Side-chain changes in a minibinder against a CopG family protein

The target is a bacterial ribbon-helix-helix protein of the CopG family: MGELKHRLTVRLTDEHVTHLNNLANASGLKRNEVMRRLLLSEQIPSAAERRDIQQILRVQKEQNRLGGLLKKALTEREEKASLRRTLAEIERNAAELRRLIGHIRGVS

The starting design is a 69-residue minibinder with two helices: MENLSLKELKDLYVKSMEESAKQFRKIMDLKENGENSKEAEKKIAKAMEDEKLFGELLIKKIKKQFRGL

Computed backbone of the complex, before any changes:
């Protein structure tokens, strides 16, 4: 299907090569085939996508300590179980977003 | 919903967080002045539901779009 028409050269660290060797050994594929498959499967955020993701973190920080504590105080004082449940979900979502975004930043 | 972009979901999420904070500050001001806050309490409840929804959709979108995280 796709002819192998192009050649690129890249310098790799020892860690890159060790990981590539591990993947090749585990899969039974040659290293170049592992690299080709990773290129087609790997998702790298665009510059625009990285900016959008960073804005999530900024807004969370701007509102986080004050807004989160004040929202919690409101839900506890109003004694509405549904509102407490919604706040708990919001906090779980915020933590998961921070975790996911941290992984994206760590990879780049 | 399923065709919303990462940017659109981010914008909705950010907007819902800003609305929650706005309404919370309004509630505190109204209560401090001894005024009725019922309308603002309804608005913050709605904004918090939106924040929950768009947070969930953002998580799913990021996981789908950046599989391998």
């Amino acid at each position: 299907m796709g002819e192998l028409k192009h050649r690129l050269t890249v310098r790799l660290t020892d860690e890159h090569v060790t990981h590539l060797n591990n993947l090749a050994n585990a899969s039974g594929l040659k290293r170049n085939e592992v690299m080709r498959r990773l290129l087609l499967s790997e998702q790298i955020p665009s510059a625009a996508e990285r900016r959008d993701i960073q804005q999530i973190l900024r807004v969370q920080k701007e509102q986080n300590r004050l807004g989160g504590l004040l929202k919690k105080a409101l839900t506890e004082r109003e004694e509405k179980a549904s509102l407490r449940r919604t706040l708990a979900e919001i906090e779980r979502n915020a933590a998961e977003l921070r975790r996911l975004i941290g992984h994206i930043r760590g990879v780049s | 919903m399923e065709n919303l972009s990462l940017k659109e979901l981010k914008d909705l999420y950010v907007k819902s967080m800003e609305e929650s904070a706005k309404q919370f500050r309004k509630i505190m001001d109204l209560k401090e002045n001894g005024e009725n806050s019922k309308e603002a309490e309804k608005k913050i409840a709605k904004a918090m539901e939106d924040e929950k929804l768009f947070g969930e959709l953002l998580i799913k979108k990021i996981k789908k779009q950046f599989r391998g995280l």

The site is a long, mostly helical surface. Its hydrophobic residues run from target I53, I56, L97, L100 and I104 at one end to L70, L83, L87 and I90 at the other, bordered by the acidic E49, D52, E89 and E96. In the starting design, binder Y13, L58, I62 and F66 cover the first end, F24 and M48 cover the second, and K10 and K63 form salt bridges with target D52 and E96. All structures and binding outcomes described here come from computational prediction, not from measurement.

Each step changes the best binder so far, called the parent, and is judged against it.

Step 1. With E51->I + F66->Y + L69->Q, the binder is predicted to bind more loosely than the parent. It adopts a different pose, in which I51 lies against target Q63 and the former salt bridge to target K71 is gone. Binder Y66 leaves the patch around target P45, I53 and I104 to hydrogen-bond with D52, while binder Q69 finds no lasting partner. Lost hydrophobic cover may contribute, but the three effects cannot be separated.

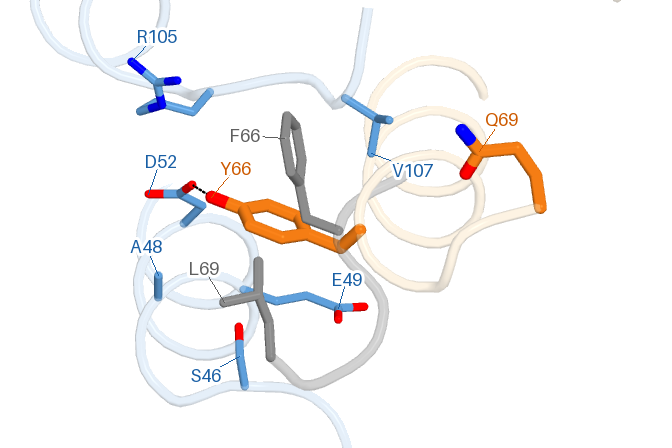
F66->Y and L69->Q near target A48, E49 and D52, with the old binder laid onto the new pose, old side chains in gray, new ones in orange and target residues in blue. These views use one predicted model apiece and draw its polar contacts as dashes; the text follows the consensus of the predictions, so the two can differ.

Step 2. The modeled change is E56->S + F66->Y, and it appears to leave binding essentially unaffected. Serine removes an acid from beside target E89 and hydrogen-bonds to target N93. Tyrosine retains the packing against target Q43, P45 and I104, and exchanges contact with I53 for a hydrogen bond to E49. These plausible polar contacts bring no net advantage, and the parent stays.

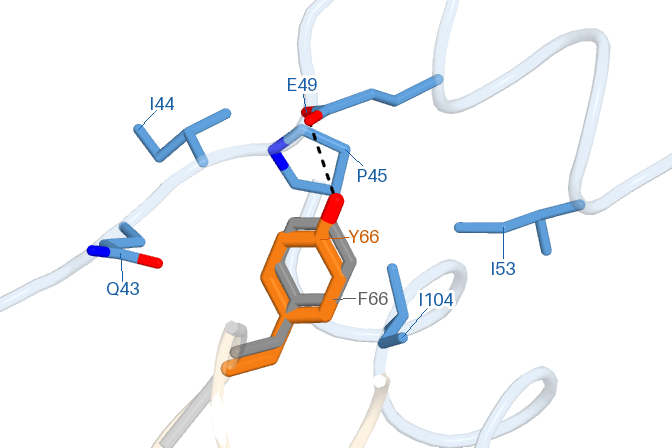
F66->Y among target Q43, P45, E49, I53 and I104.

Step 3. After L6->H + I27->E, the binder is expected to hold the target more loosely than the parent does. Binder H6 keeps target I53 but loses E49, and binder E27 trades packing against target L74 for a salt bridge to R77. Another bridge appears between binder K52 and target E89, suggesting that added charge pairs do not repay the lost packing.

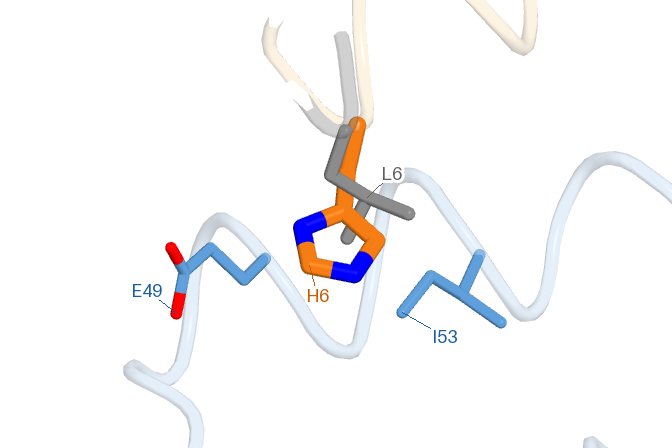
L6->H beside target E49 and I53.

Step 4. F24->V + M48->W appears inconsequential for predicted binding. The smaller valine still reaches target L70 but no longer L74, while tryptophan keeps the methionine's partners and adds target T75. Binder M28 also comes to rest against target L70. Losses and gains may cancel, and neither change is kept.

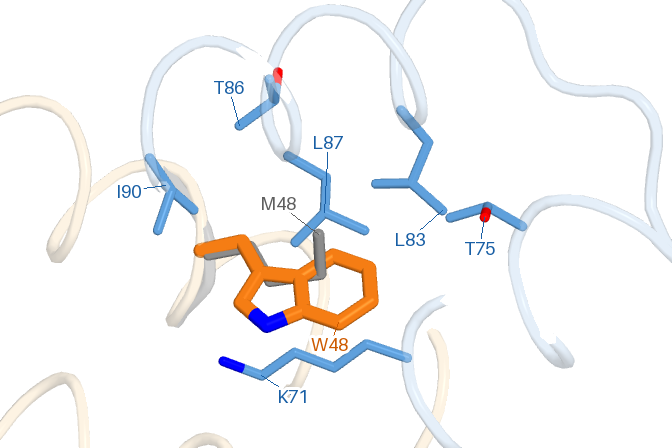
M48->W among target K71, T75, L83, L87 and I90.

Step 5. The affinity of the F24->I + E41->S variant is estimated to be higher than the parent's. Isoleucine covers target L70 and L74 as phenylalanine did, and serine removes a negative charge from beside target E78. Relief of repulsion is a reasonable explanation, although neither change is tested alone. This variant becomes the parent.

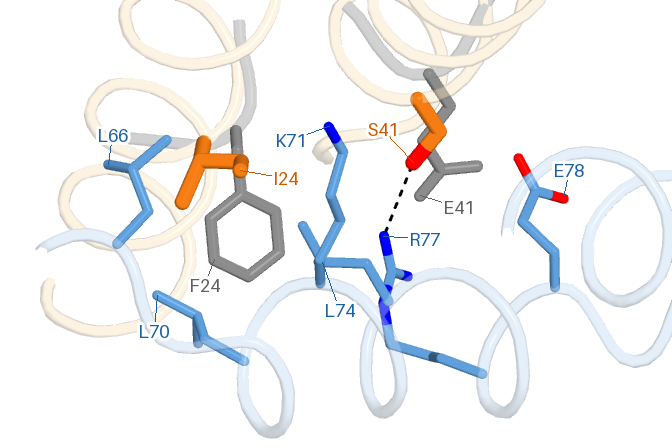
F24->I and E41->S with target L70, L74, R77 and E78.

Step 6. After E49->D + E56->I, the binder likely binds more loosely, according to the prediction. Aspartate, a methylene shorter than glutamate, loses the hydrogen bond to target T86. Isoleucine removes the charge near target E89 but only grazes N93, so its hydrophobic surface probably earns little in return.

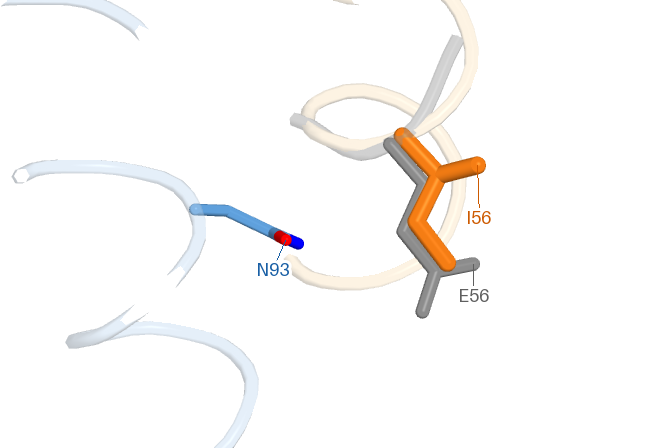
E56->I beside target N93.

Step 7. With E51->F + K52->W, predicted binding is far looser. In the parent, binder E51 pairs with target K71 and touches I90, while binder K52 lies along target T86 and E89. Bulky aromatic rings may fit this partly polar stretch poorly, but the variant cannot be placed reliably, so its contacts are unknown.

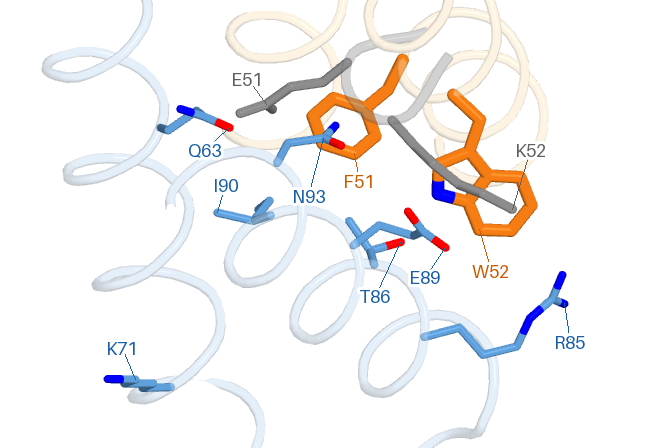
E51->F and K52->W with target K71, T86, E89, I90 and N93.

Step 8. Here L6->W + Y13->L is modeled, and it appears to impair binding severely. The parent's L6 rests against target E49, and its Y13 both packs against target I56 and L97 and hydrogen-bonds to Q60. Leucine cannot supply that bond, and tryptophan needs more room, though without a dependable pose either explanation is conjecture.

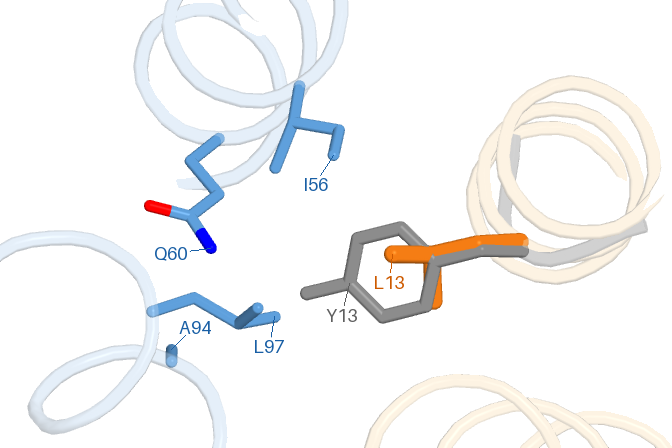
Y13->L with target I56, Q60, A94 and L97, the variant laid onto the earlier design's pose.

Step 9. After I62->L + F66->S, the computed hold on the target is looser than the parent's. Binder L62 keeps target L100 and adds I104, but serine gives up the ring's contacts with target P45 and E49 and scarcely reaches I104. Binder Y13 and M17 also lose some packing. Removal of the large side chain at position 66 is the likelier cause.

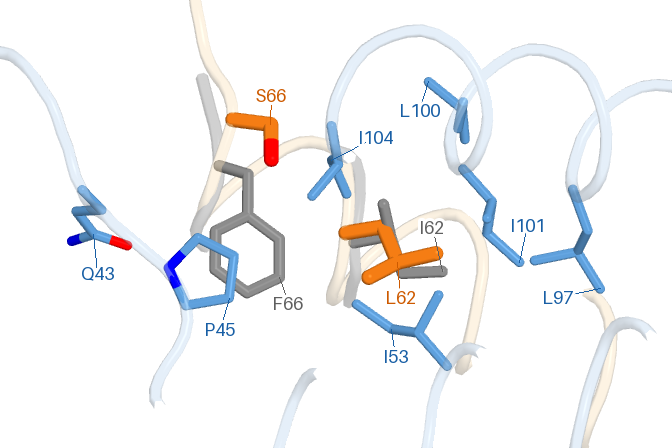
I62->L and F66->S among target P45, I53, L100 and I104.

Step 10. F66->W + L69->N appears to make little difference to modeled binding. In a shifted pose, tryptophan retains target P45, E49 and I104 and adds I53, whereas asparagine loses the leucine's contact with target I104. Binder Y13 and M17 lose the same packing as in step 9. Position 66 seems able to accommodate a larger ring, but the parent is retained.

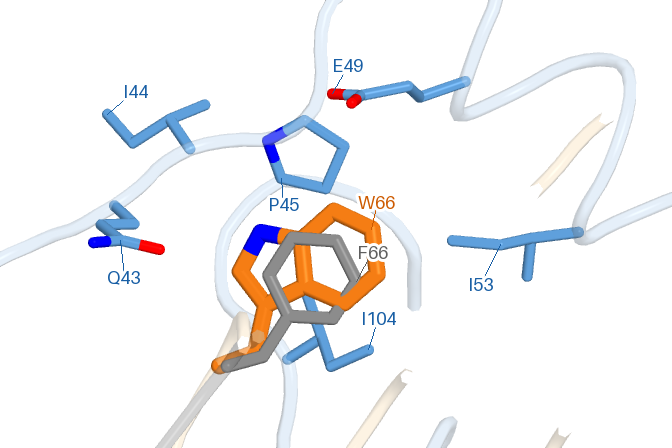
F66->W among target P45, E49, I53 and I104.

Step 11. The L6->E + V14->L variant's affinity is estimated to be far below the parent's. No trustworthy arrangement of the complex emerges. Judging from the parent, glutamate would put a negative charge beside target E49, and leucine might crowd target Q55 and V59, against which the smaller valine sits.

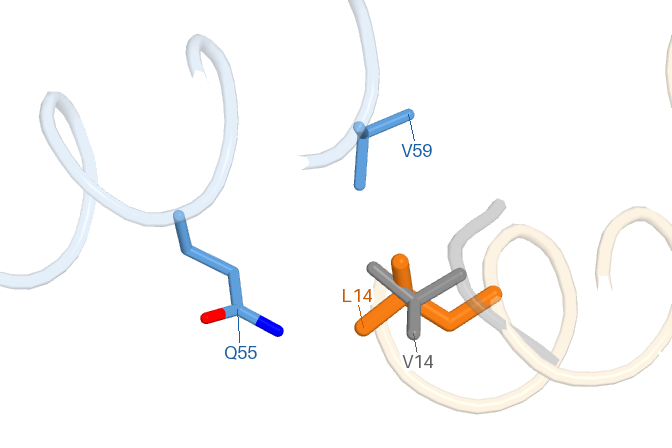
V14->L beside target Q55 and V59.

Step 12. After V14->L + I24->L + F66->L, the binder is expected to bind much more loosely. Its pose is different: binder position 14 moves from target Q55 and V59 to A94, L97 and R98. Binder L24 exchanges target L74 for L87, and binder L66 touches target P45 and I53 but loses E49 and I104. Hydrophobicity is conserved throughout, which suggests that side-chain shape matters.

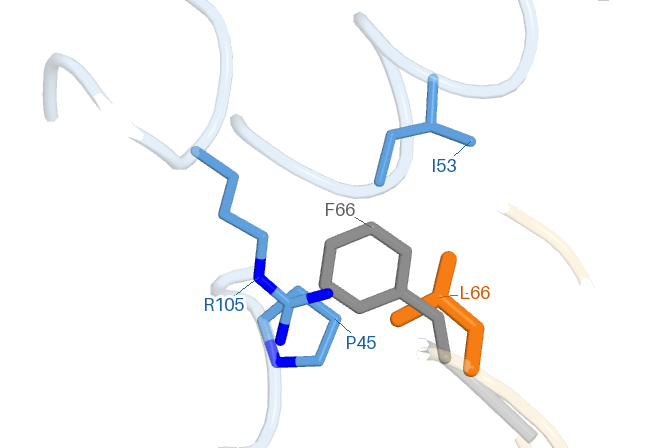
F66->L with target P45, I53 and R105, the old binder laid onto the new pose.

Step 13. With M17->I + I62->F, the binder is predicted to bind more tightly. Where binder I62 touched only target L100, phenylalanine reaches target I53, I56, L97, I101 and I104. Binder I17 keeps target V59 and Q63, while the neighboring binder Y13 gains packing against target V59 and Q60 and a hydrogen bond to Q63. Either the fuller hydrophobic contact or the adjustment around the tyrosine could be responsible, and both changes are carried forward.

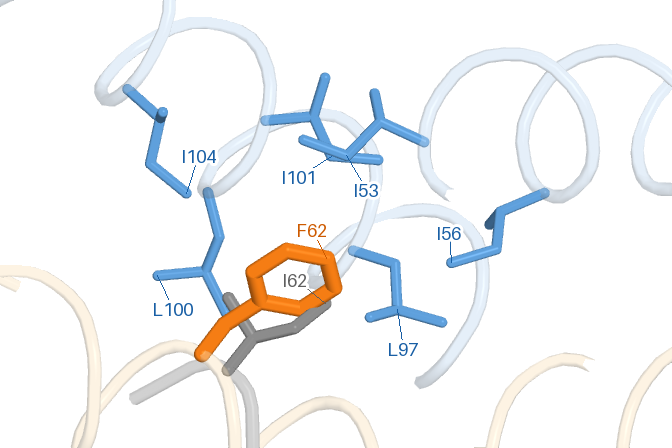
I62->F among target I53, I56, L97, L100, I101 and I104.

Step 14. The modeled combination is K7->R + I24->F + R67->F, and it appears to enhance binding. Binder R7 forms a salt bridge with target D52, which the lysine hardly reached. The restored binder F24 adds target L69 to L66 and L70. At binder position 67, an arginine that merely brushed target Q43 gives way to a ring lying against target L100, H103 and I104. Each new contact is chemically well matched, and together they seem to outweigh contacts lost by binder K31, E51 and L69. All three changes pass into the parent.

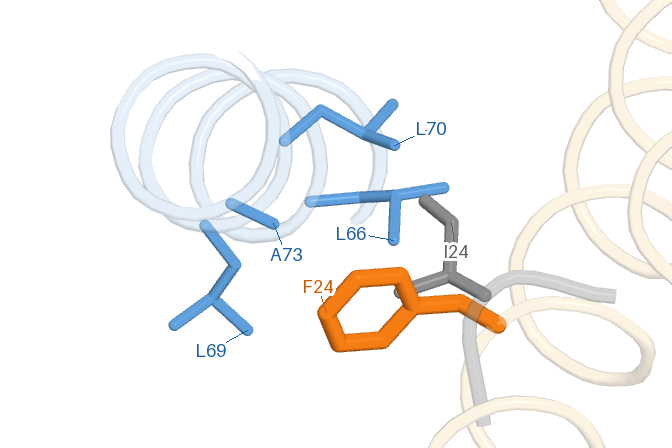
I24->F beside target L66, L69, L70 and A73.

Step 15. After R7->K + S41->E + I44->H, the predicted hold on the target is far looser than the parent's. The binder sits differently, with position 7 touching target V107 instead of pairing with D52. Binder positions 41 and 44 make little or no contact before or after. The missing salt bridge may matter, but earlier parents also carried K7, so the contacts do not explain so large a loss.

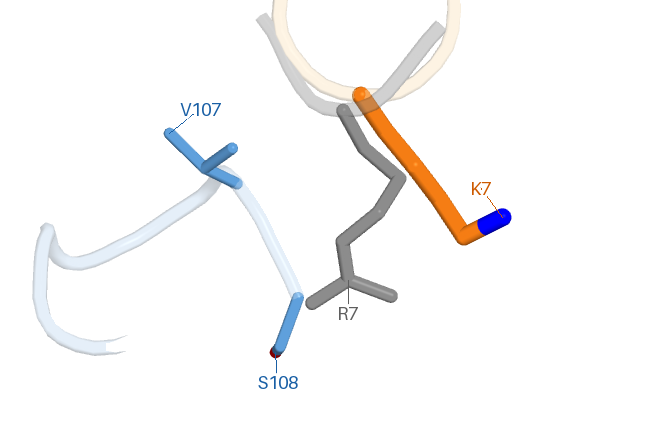
R7->K near target V107 and S108, the old binder laid onto the new pose.

Step 16. L6->M + E56->D + L58->K appears highly detrimental to computed binding, and the binder's placement becomes uncertain. The first two changes, near target E49 and E89 respectively, preserve the general chemistry. The third puts a charge where leucine lay against target I56 and L97. The cost of burying lysine makes it the leading suspect, though it is not isolated.

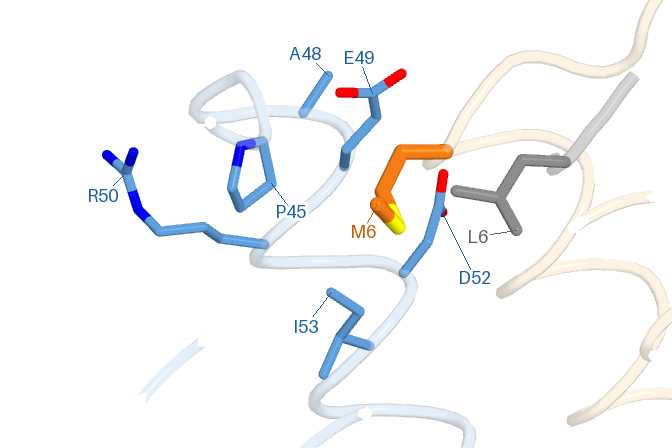
L6->M near target E49, D52 and I53, the variant laid onto the earlier design's pose.

Step 17. The S41->E + F62->I variant's affinity is estimated to be close to the parent's. Glutamate only skims target K80, while isoleucine keeps target L100 and loses I53, I56, I101 and I104. The contacts do not show why this costs so little, and the result cautions against crediting F62 alone for step 13. The parent stands.

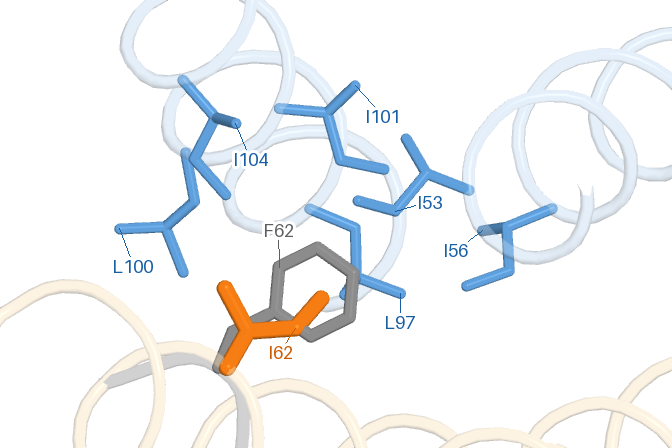
F62->I among target I53, I56, L100, I101 and I104.

Step 18. After S41->E + E56->A, the binder is expected to bind much as before. Binder position 41 has no stable partner in either form, and alanine removes the charge near target E89 while making only marginal contact with N93. Neither position seems decisive in this parent, and the changes are not kept.

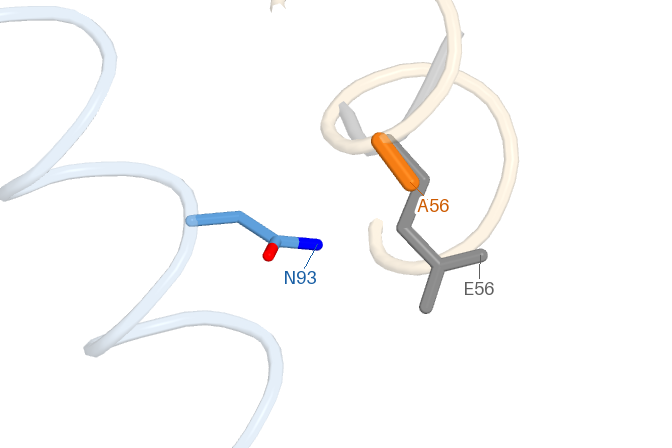
E56->A beside target N93.

The best design overall is that of step 14, which has a confidently modeled interface and is predicted to bind far better than the start. It differs from the start by K7->R + M17->I + E41->S + I62->F + R67->F.

Its sequence is: MENLSLRELKDLYVKSIEESAKQFRKIMDLKENGENSKEASKKIAKAMEDEKLFGELLIKKFKKQFFGL

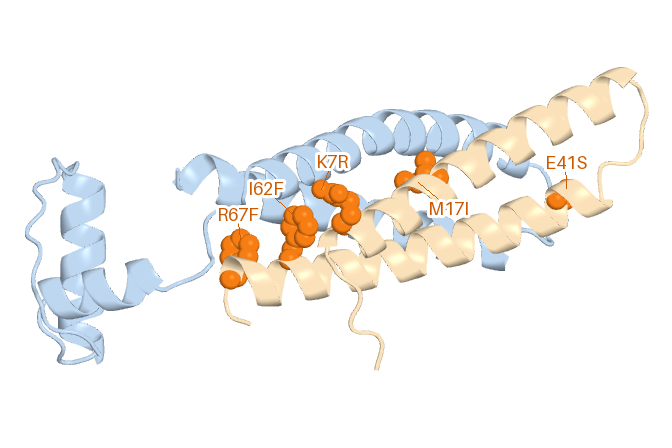
The whole final complex, with the target in pale blue, the binder in pale orange and side chains that differ from the start as orange spheres.

The predictions favor a binder with a long hydrophobic face. At one end, binder L58 and I59 meet target L97, and binder F62, F66 and F67 gather around target I104. Position 66 appears to prefer an aromatic ring, with tyrosine and tryptophan tolerated in some combinations, whereas position 62 also accepts isoleucine. At the other end, hydrophobic side chains at binder positions 24 and 48 cover target L70 and its neighbors. Between them, binder V14 and I17 sit against target V59, and binder Y13 combines packing with hydrogen bonds to target Q60 and Q63. Along the acidic rim, the favored design carries positive charges, R7 and K10 for target D52 and K63 for target E96.

The predictions disfavor a charge at binder position 58, a small polar residue at 66, leucine at 13 or 14, and paired aromatic rings at 51 and 52. Every variant that replaces binder L6 also fares worse, while positions 41 and 56 appear more permissive. Because every step combines changes, these preferences are inferences from whole variants.